# Nanobody mutations against a Thomasclavelia LysR-family transcriptional regulator

Target, a LysR-family transcriptional regulator from Thomasclavelia (possibly a single domain): MNIRNLEYFIKVVDTNSFTKAAEELFISQSAISQQIKALEDELCFPLMIRNRKGFELTQAGKYLYIEGKNIIANIKEIENHATCISKNNNKELKKPLEYLALNILK

Starting nanobody (numbered sequentially, not by an antibody scheme): QVQLQESGGGLVQAGGSLRLSCAASGTIARSNDNGWYRQAPGKERELVAGIFGPGITFYADSVKSRFTISRDNAKNTVYLQMNSLKPEDTAVYYCAAYDGGPSYYSYWGQGTQVTVSS

Folding the sequences together gives this model.
Amino acid sequence: MNIRNLEYFIKVVDTNSFTKAAEELFISQSAISQQIKALEDELCFPLMIRNRKGFELTQAGKYLYIEGKNIIANIKEIENHATCISKNNNKELKKPLEYLALNILK
Amino acid sequence: QVQLQESGGGLVQAGGSLRLSCAASGTIARSNDNGWYRQAPGKERELVAGIFGPGITFYADSVKSRFTISRDNAKNTVYLQMNSLKPEDTAVYYCAAYDGGPSYYSYWGQGTQVTVSS
């Protein structure tokens, strides 16, 4: 799964608009539409059903949207921690709850 | 620093109801993106329900029509109304909130135990 296409999908859902998402990401609407279609093609199932007034998420689309936000947050936290390690700084980092560490962090 | 606090768990007989609450404080209190997860012993954590953006809602098939997620913006609190509870609903329930700011963090509560006896 391409993380950038996931981020594009999330942005479209957050803005409820392909046009607004494109404006915020500084790319064309057709580029966002093509990247989301490529994500759906790779997954072999639709994430959204488009119509003349916009779109609706499928059940799988809602799931991927919600869990996709969690994954992106974890990736950013990993990048931040790696940056701190590289600089030999022990900056305070957001941590998951201890009693879930084995199951949530995986 | 705790920014999400779950409450409302406990022991209940099958067929009963519970309402879980997740009170938010600090910057995450303004999040419009909230979820409830659960984890039973020996199982992976699973998404149960979500309420996101302009009214986007999700329910896992296993809880659809029995559980209702809602948000009270005046109280910065997200609720999970759980009706017709089954022993299979026994788990620790966690609330989550997402901050889409520059840091893009997810925040998690401590969890609240729900036990459904037969």
């Amino acid at each position: 799964m391409n993380i950038r296409n996931l981020e594009y999908f999330i942005k479209v859902v957050d803005t409820n608009s392909f046009t607004k998402a494109a404006e915020e990401l500084f790319i064309s609407q057709s580029a966002i539409s093509q990247q989301i279609k490529a994500l759906e093609d790779e997954l072999c199932f639709p994430l959204m059903i488009r119509n003349r007034k916009g779109f609706e998420l499928t059940q799988a689309g809602k799931y991927l949207y919600i869990e996709g936000k969690n994954i992106i947050a974890n990736i950013k936290e990993i990048e931040n921690h790696a940056t701190c390690i590289s600089k030999n700084n022990n900056k305070e980092l957001k941590k998951p709850l201890e009693y879930l560490a084995l199951n949530i962090l995986k | 620093q705790v920014q999400l606090q779950e409450s409302g768990g406990g022991l209940v007989q099958a067929g009963g109801s519970l309402r879980l609450s997740c009170a938010a404080s600090g910057t995450i209190a303004r999040s419009n993106d909230n979820g409830w997860y659960r984890q039973a012993p020996g199982k992976e954590r699973e998404l149960v329900a979500g309420i996101f953006g302009p009214g986007i809602t999700f329910y896992a098939d296993s809880v659809k029509s029995r559980f209702t997620i809602s948000r009270d913006n005046a109280k910065n609190t997200v609720y999970l109304q759980m009706n017709s509870l089954k022993p299979e609903d026994t788990a620790v329930y966690y609330c989550a909130a997402y901050d889409g700011g520059p840091s893009y963090y997810s925040y998690w509560g401590q969890g609240t135990q729900v036990t459904v006896s037969s």

All structures and binding effects described here were computed, not measured.

## Trial 1: Position 52

Predicted binding deteriorated after mutating F to I at position 52, in CDR2. Both side chains packed against target Y65 and I66, and isoleucine also reached K62. Binder D33 gained a hydrogen bond to target Y65, while binder D61 lost one to target Q59. These mixed changes offered no clear explanation.

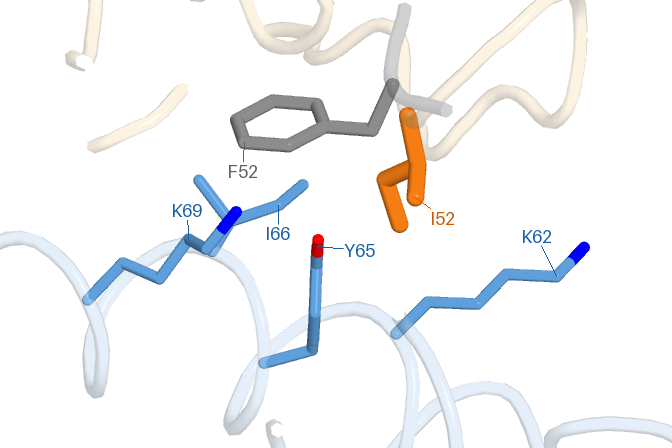
F to I at position 52 near target K62, Y65 and I66, with the old side chain gray, the new one orange and target residues blue. Dashes in these pictures mark polar contacts in a single prediction; some don't hold up in repeat predictions, and the text doesn't count them.

## Trial 2: Position 103

At first pass, S to E at position 103 seemed binding-neutral in the prediction. Both versions of this CDR3 residue only grazed target K76, so the new negative charge found no salt bridge.

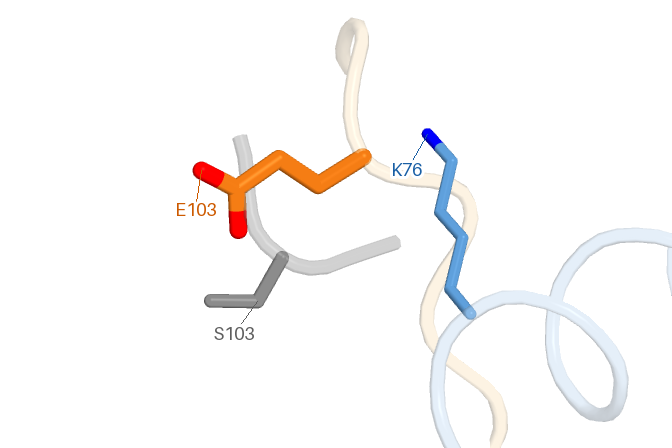
S to E at position 103, with target K76.

## Trial 3: Positions 34 and 52

Modelled binding was impaired with N to F at position 34 and F to I at position 52. Neither residue at 34, in CDR1, held a target contact. I52 behaved as before, but the pose shifted and binder F58, Y59 and D61 all let go of target Q59.

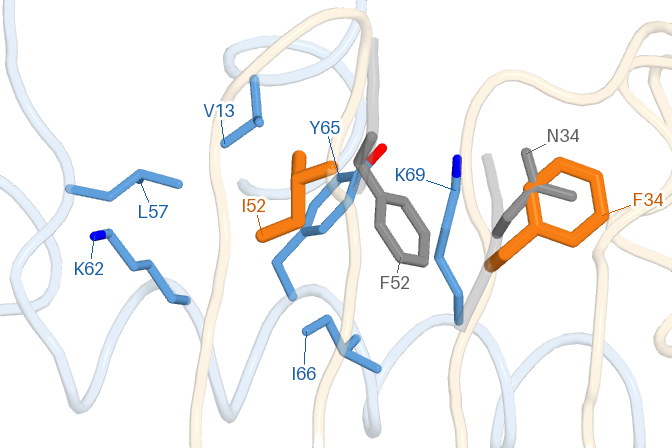
N to F at position 34 and F to I at position 52, with target K62, Y65 and I66.

## Trial 4: Positions 52 and 107

Predicted binding deteriorated sharply after F to I at position 52 and Y to L at position 107. No reliable pose emerged. Binder Y107 had made no lasting target contact, but the drop exceeded that with I52 alone, so the tyrosine may have supported CDR3.

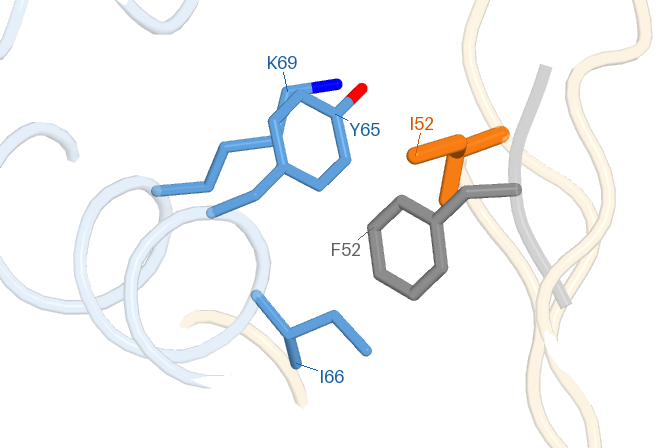
F to I at position 52, with target Y65, I66 and K69.

## Trial 5: Positions 52 and 56

F to I at position 52 with I to D at position 56 looked neutral for computed binding. Binder I56 had only brushed target V13 and L57, whereas D56 formed a salt bridge with target K62 in a shifted pose. That charge pairing may have offset the cost of I52. The starting sequence remained the best design so far.

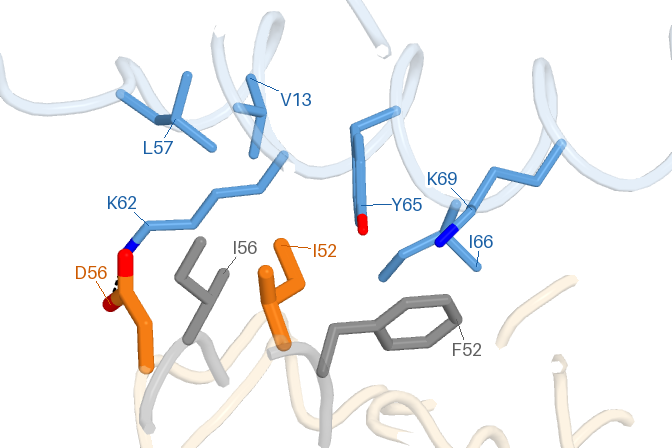
F to I at position 52 and I to D at position 56, with target V13, L57, K62 and Y65.

## Trial 6: Positions 52 and 54

Predicted binding improved with F to I at position 52 and P to R at position 54. I52 kept the packing on target Y65 and I66. As the pose shifted, binder D33 engaged target Y65, binder Y98 reached target I66, and the hydrogen bonds to target Q59 disappeared.

Neither residue at 54 held a target contact. Since I52 alone had fared worse, R54 probably helped indirectly, perhaps because removing a rigid proline let CDR2 settle differently. Both mutations were carried forward.

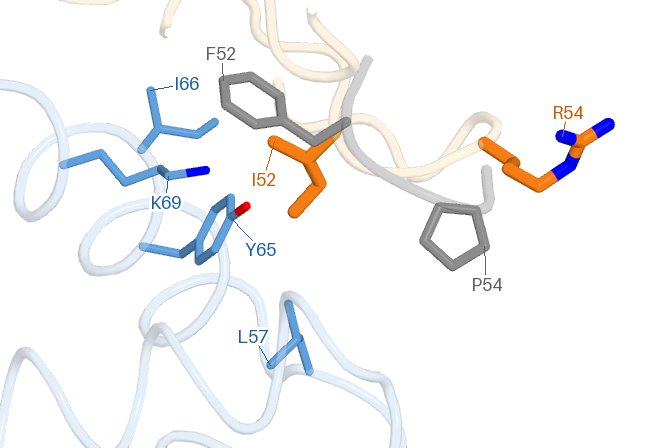
F to I at position 52 and P to R at position 54, with target L57, Y65 and I66.

## Trial 7: Positions 33 and 103

Computed binding fell steeply after D to Q at position 33 and S to I at position 103. The model found no dependable pose. Binder D33, though near the like-charged target D14, had formed a salt bridge with target K69, which neutral glutamine cannot do. S103 had no stable contact, but either mutation could have been responsible.

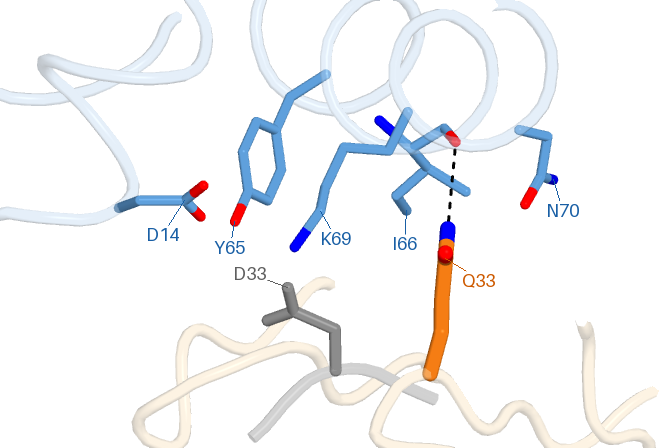
D to Q at position 33, with target D14, Y65 and K69.

## Trial 8: Positions 58 and 105

F to M at position 58 with Y to V at position 105 appeared to hurt predicted binding badly. Binder F58 had packed against target K62, Y63 and I66, while binder Y105 only skimmed target A73. The nanobody adopted a different pose, with M58 against target I66 and L105. Losing either ring might have unseated it.

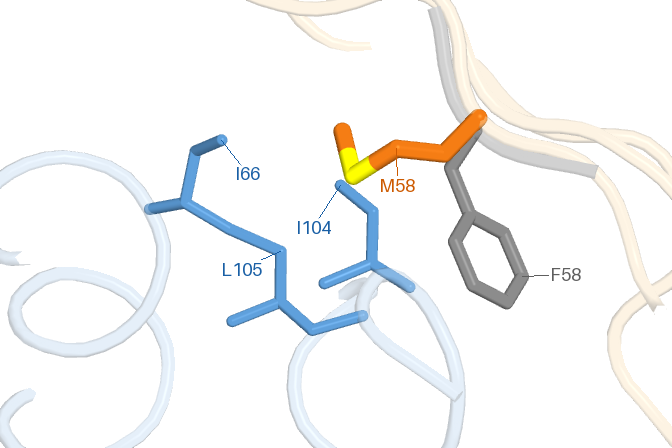
F to M at position 58, with target I66, I104 and L105 and the old binder laid onto the new pose.

## Trial 9: Positions 104 and 106

Modelled binding was severely impaired with Y to S at position 104 and S to D at position 106. No credible pose remained. Binder Y104 had lain across target I10, K69, I72, A73 and K76, a surface serine is too small to cover. S106 had only lightly touched the target, though adding a charge there may also have mattered.

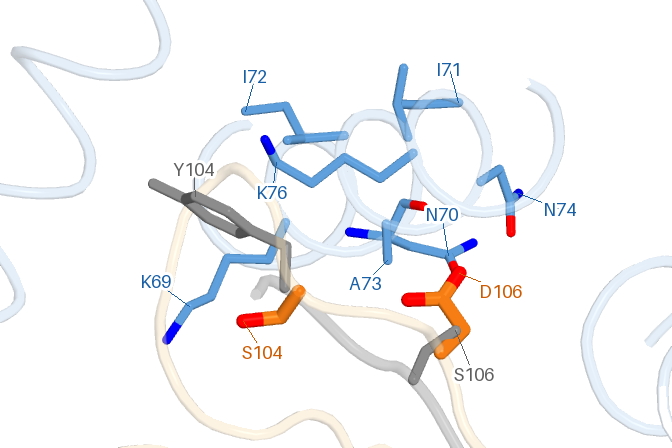
Y to S at position 104 and S to D at position 106, laid onto the earlier pose near target K69, N70, A73 and K76.

## Trial 10: Positions 59 and 104

Predicted binding deteriorated after Y to H at position 59 and Y to S at position 104. Binder H59 gained a backbone hydrogen bond to target Q59, which the tyrosine had merely grazed. S104 retained only target K76 from the broad Y104 patch, and that lost packing was the likelier cause.

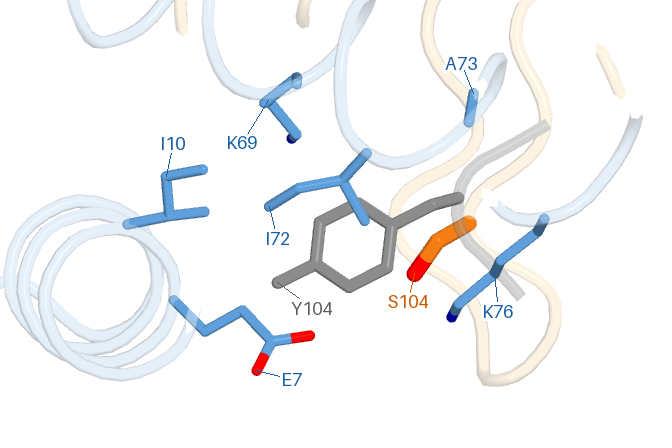
Y to S at position 104, with target I10, K69, I72, A73 and K76.

## Trial 11: Positions 58 and 103

F to G at position 58 with S to Y at position 103 seemed very damaging to computed binding. Glycine left no side chain to cover target K62, Y63 and I66. In a different pose, G58 brushed target N103 and I104, and binder Y103 hydrogen-bonded to target N80. Loss of the F58 ring was a plausible cause, but was not isolated.

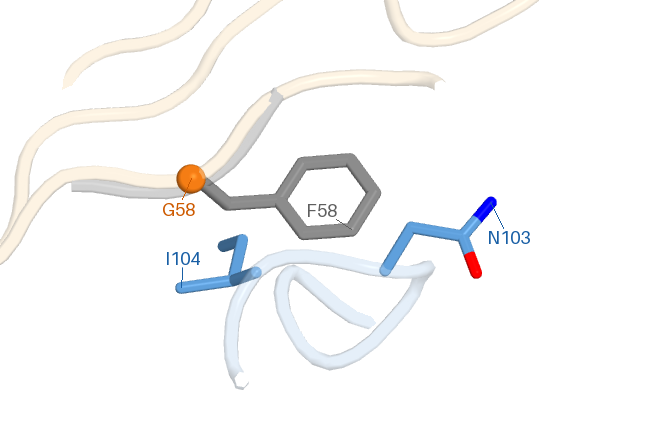
F to G at position 58, with target N103 and I104 and the old binder laid onto the new pose.

## Trial 12: Positions 58 and 59

Predicted binding was greatly impaired with F to I at position 58 and Y to L at position 59. No trustworthy pose was found. Binder Y59 had made little contact, so suspicion fell again on F58, whose flat ring may suit target Y63 and I66 better than a branched side chain.

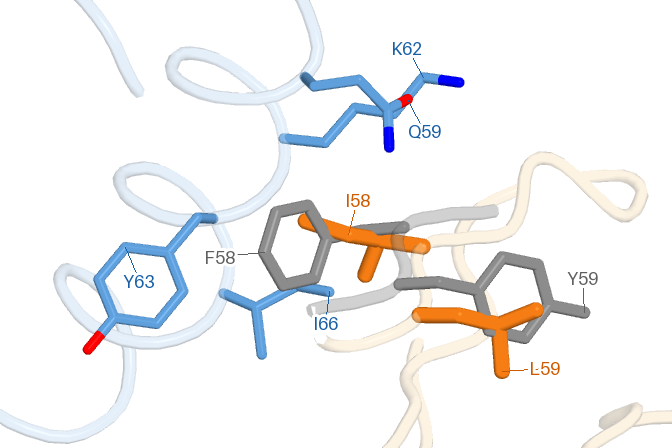
F to I at position 58 and Y to L at position 59, with target Q59, K62, Y63 and I66.

## Trial 13: Position 105

Modelled binding deteriorated sharply after Y to L at position 105. Only a glancing contact with target A73 was lost, too little to explain the drop. The tyrosine may instead have shaped CDR3, which could also account for trial 8.

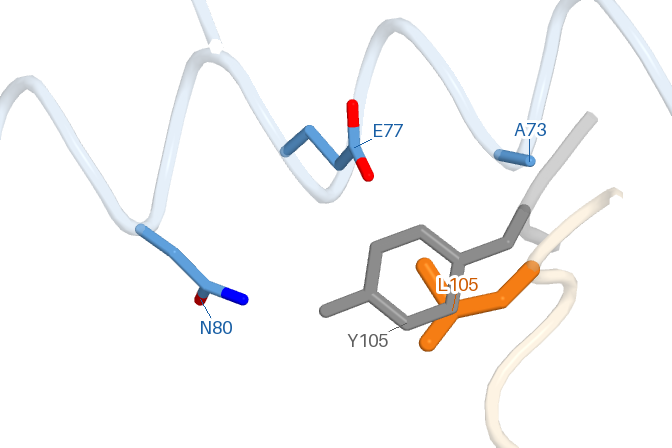
Y to L at position 105, with target A73, E77 and N80.

## Trial 14: Position 56

I to D at position 56 seemed neutral for predicted binding. Both residues packed against target K62, and the salt bridge of trial 5 did not return. Binder R54 gained contact with target F55, while binder F58 lost target I66. The mutation was not kept.

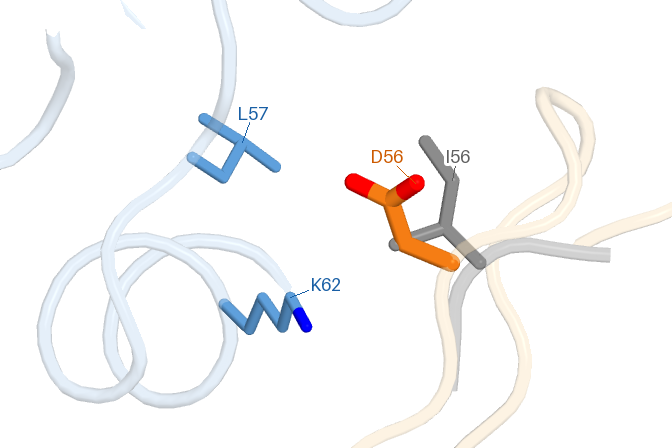
I to D at position 56, with target L57 and K62.

## Trial 15: Positions 33 and 103

Computed binding was preserved with D to S at position 33 and S to R at position 103. S33 still packed on target Y65 and replaced the salt bridge to target K69 with a hydrogen bond. The like-charge pairing with target D14 vanished, and binder N32 hydrogen-bonded to that residue. R103 made no lasting contact. A charge at 33 thus seemed dispensable, though neither mutation was kept.

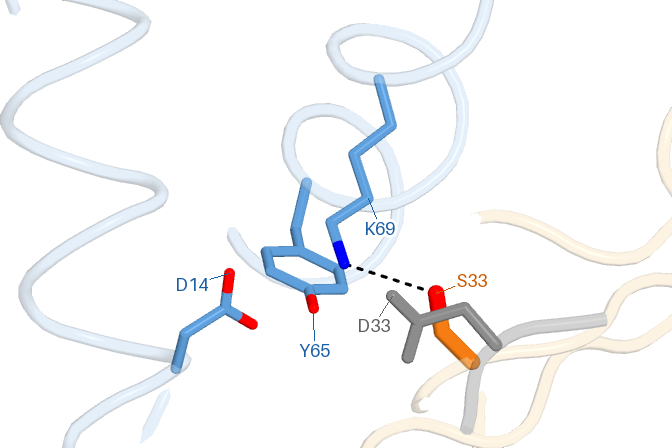
D to S at position 33, with target D14, Y65 and K69.

## Trial 16: Positions 59 and 104

Predicted binding deteriorated after Y to H at position 59 and Y to M at position 104. Binder H59, like the tyrosine, hardly touched target Q59. M104 only brushed target A73 and K76, suggesting that a flexible hydrophobic chain could not replace the ring, although H59 may have contributed.

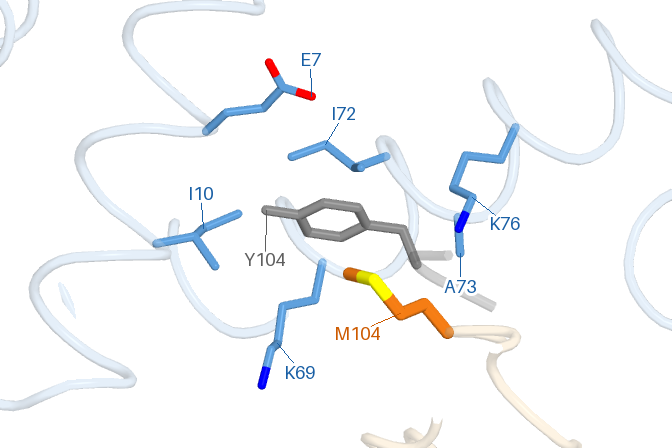
Y to M at position 104, with target I10, I72, A73 and K76.

## Trial 17: Position 28

I to T at position 28 appeared to hurt modelled binding. Neither version of this CDR1 residue held a target contact, so the interface did not explain the result.

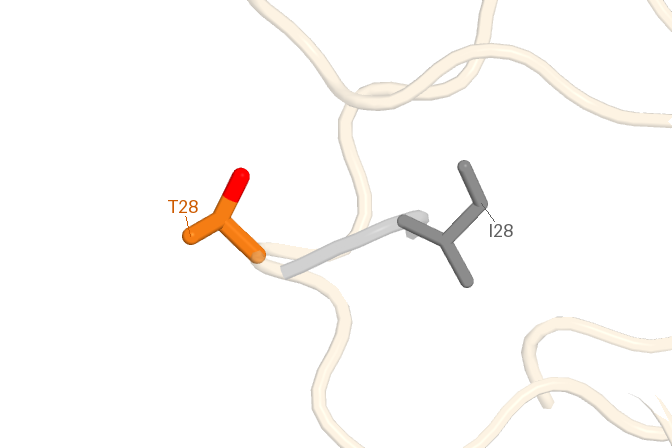
I to T at position 28, with the old binder laid onto the new pose and no target residue close enough to draw.

## Trial 18: Position 98

Predicted binding improved with Y to L at position 98, in CDR3. Y98 had packed on target I66 and N70, whereas L98 packed on I66 and K69. Binder Y37 gained a hydrogen bond to target N70. The smaller leucine may have fitted this nonpolar spot while freeing N70 for a polar partner. It was kept in the best design so far.

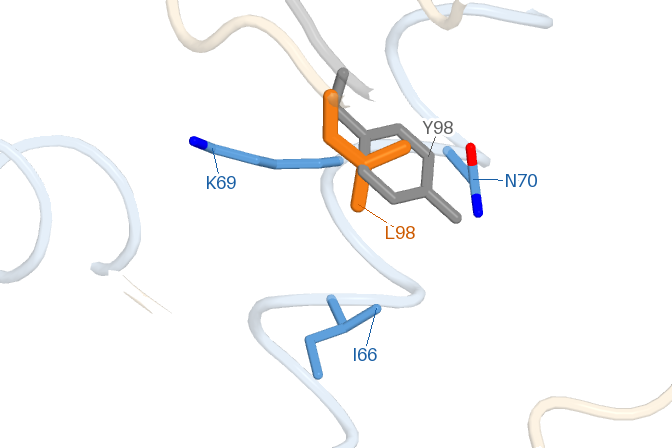
Y to L at position 98, with target I66, K69 and N70.

## The resulting design

The overall best design combined F to I at position 52, P to R at position 54 and Y to L at position 98. Its predicted binding was far better than at the start, with moderate confidence in the interface.

Final sequence: QVQLQESGGGLVQAGGSLRLSCAASGTIARSNDNGWYRQAPGKERELVAGIIGRGITFYADSVKSRFTISRDNAKNTVYLQMNSLKPEDTAVYYCAALDGGPSYYSYWGQGTQVTVSS

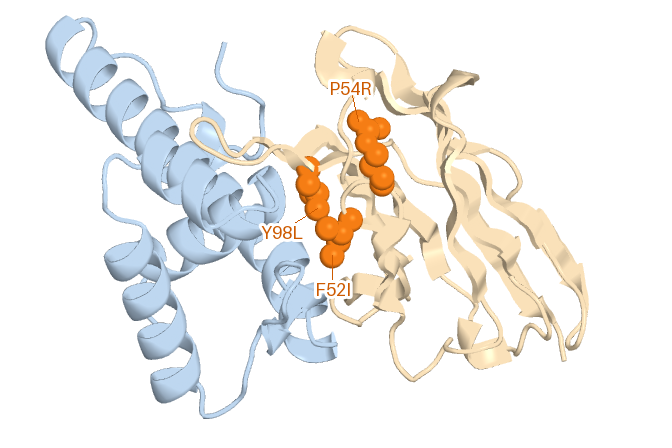
The final complex, with the target pale blue, the binder pale orange and the mutated side chains as orange spheres.

## What the predictions favor

The predictions favored hydrophobic coverage of the helical target face from K62 to K76. Binder L47, I52 and L98 packed around target I66, with I52 accepted only alongside R54. Aromatic rings appeared preferable at binder 58, against target K62 and Y63, and at 104, against I10, I72 and their neighbors, although neither position was mutated alone.

Polar contacts completed the modelled interface. Aspartate or serine at binder 33 met target Y65 and K69, binder Y37 bonded to target E67 and N70, binder S106 to N70, and the binder T57 backbone to target K62. Hydrogen bonds to target Q59 appeared dispensable, and added charges at binder 56 or 103 brought no clear gain.

The predictions argued against shrinking binder F58 or Y104, and against replacing I28, Y105 or probably Y107 merely because they made little contact with the target.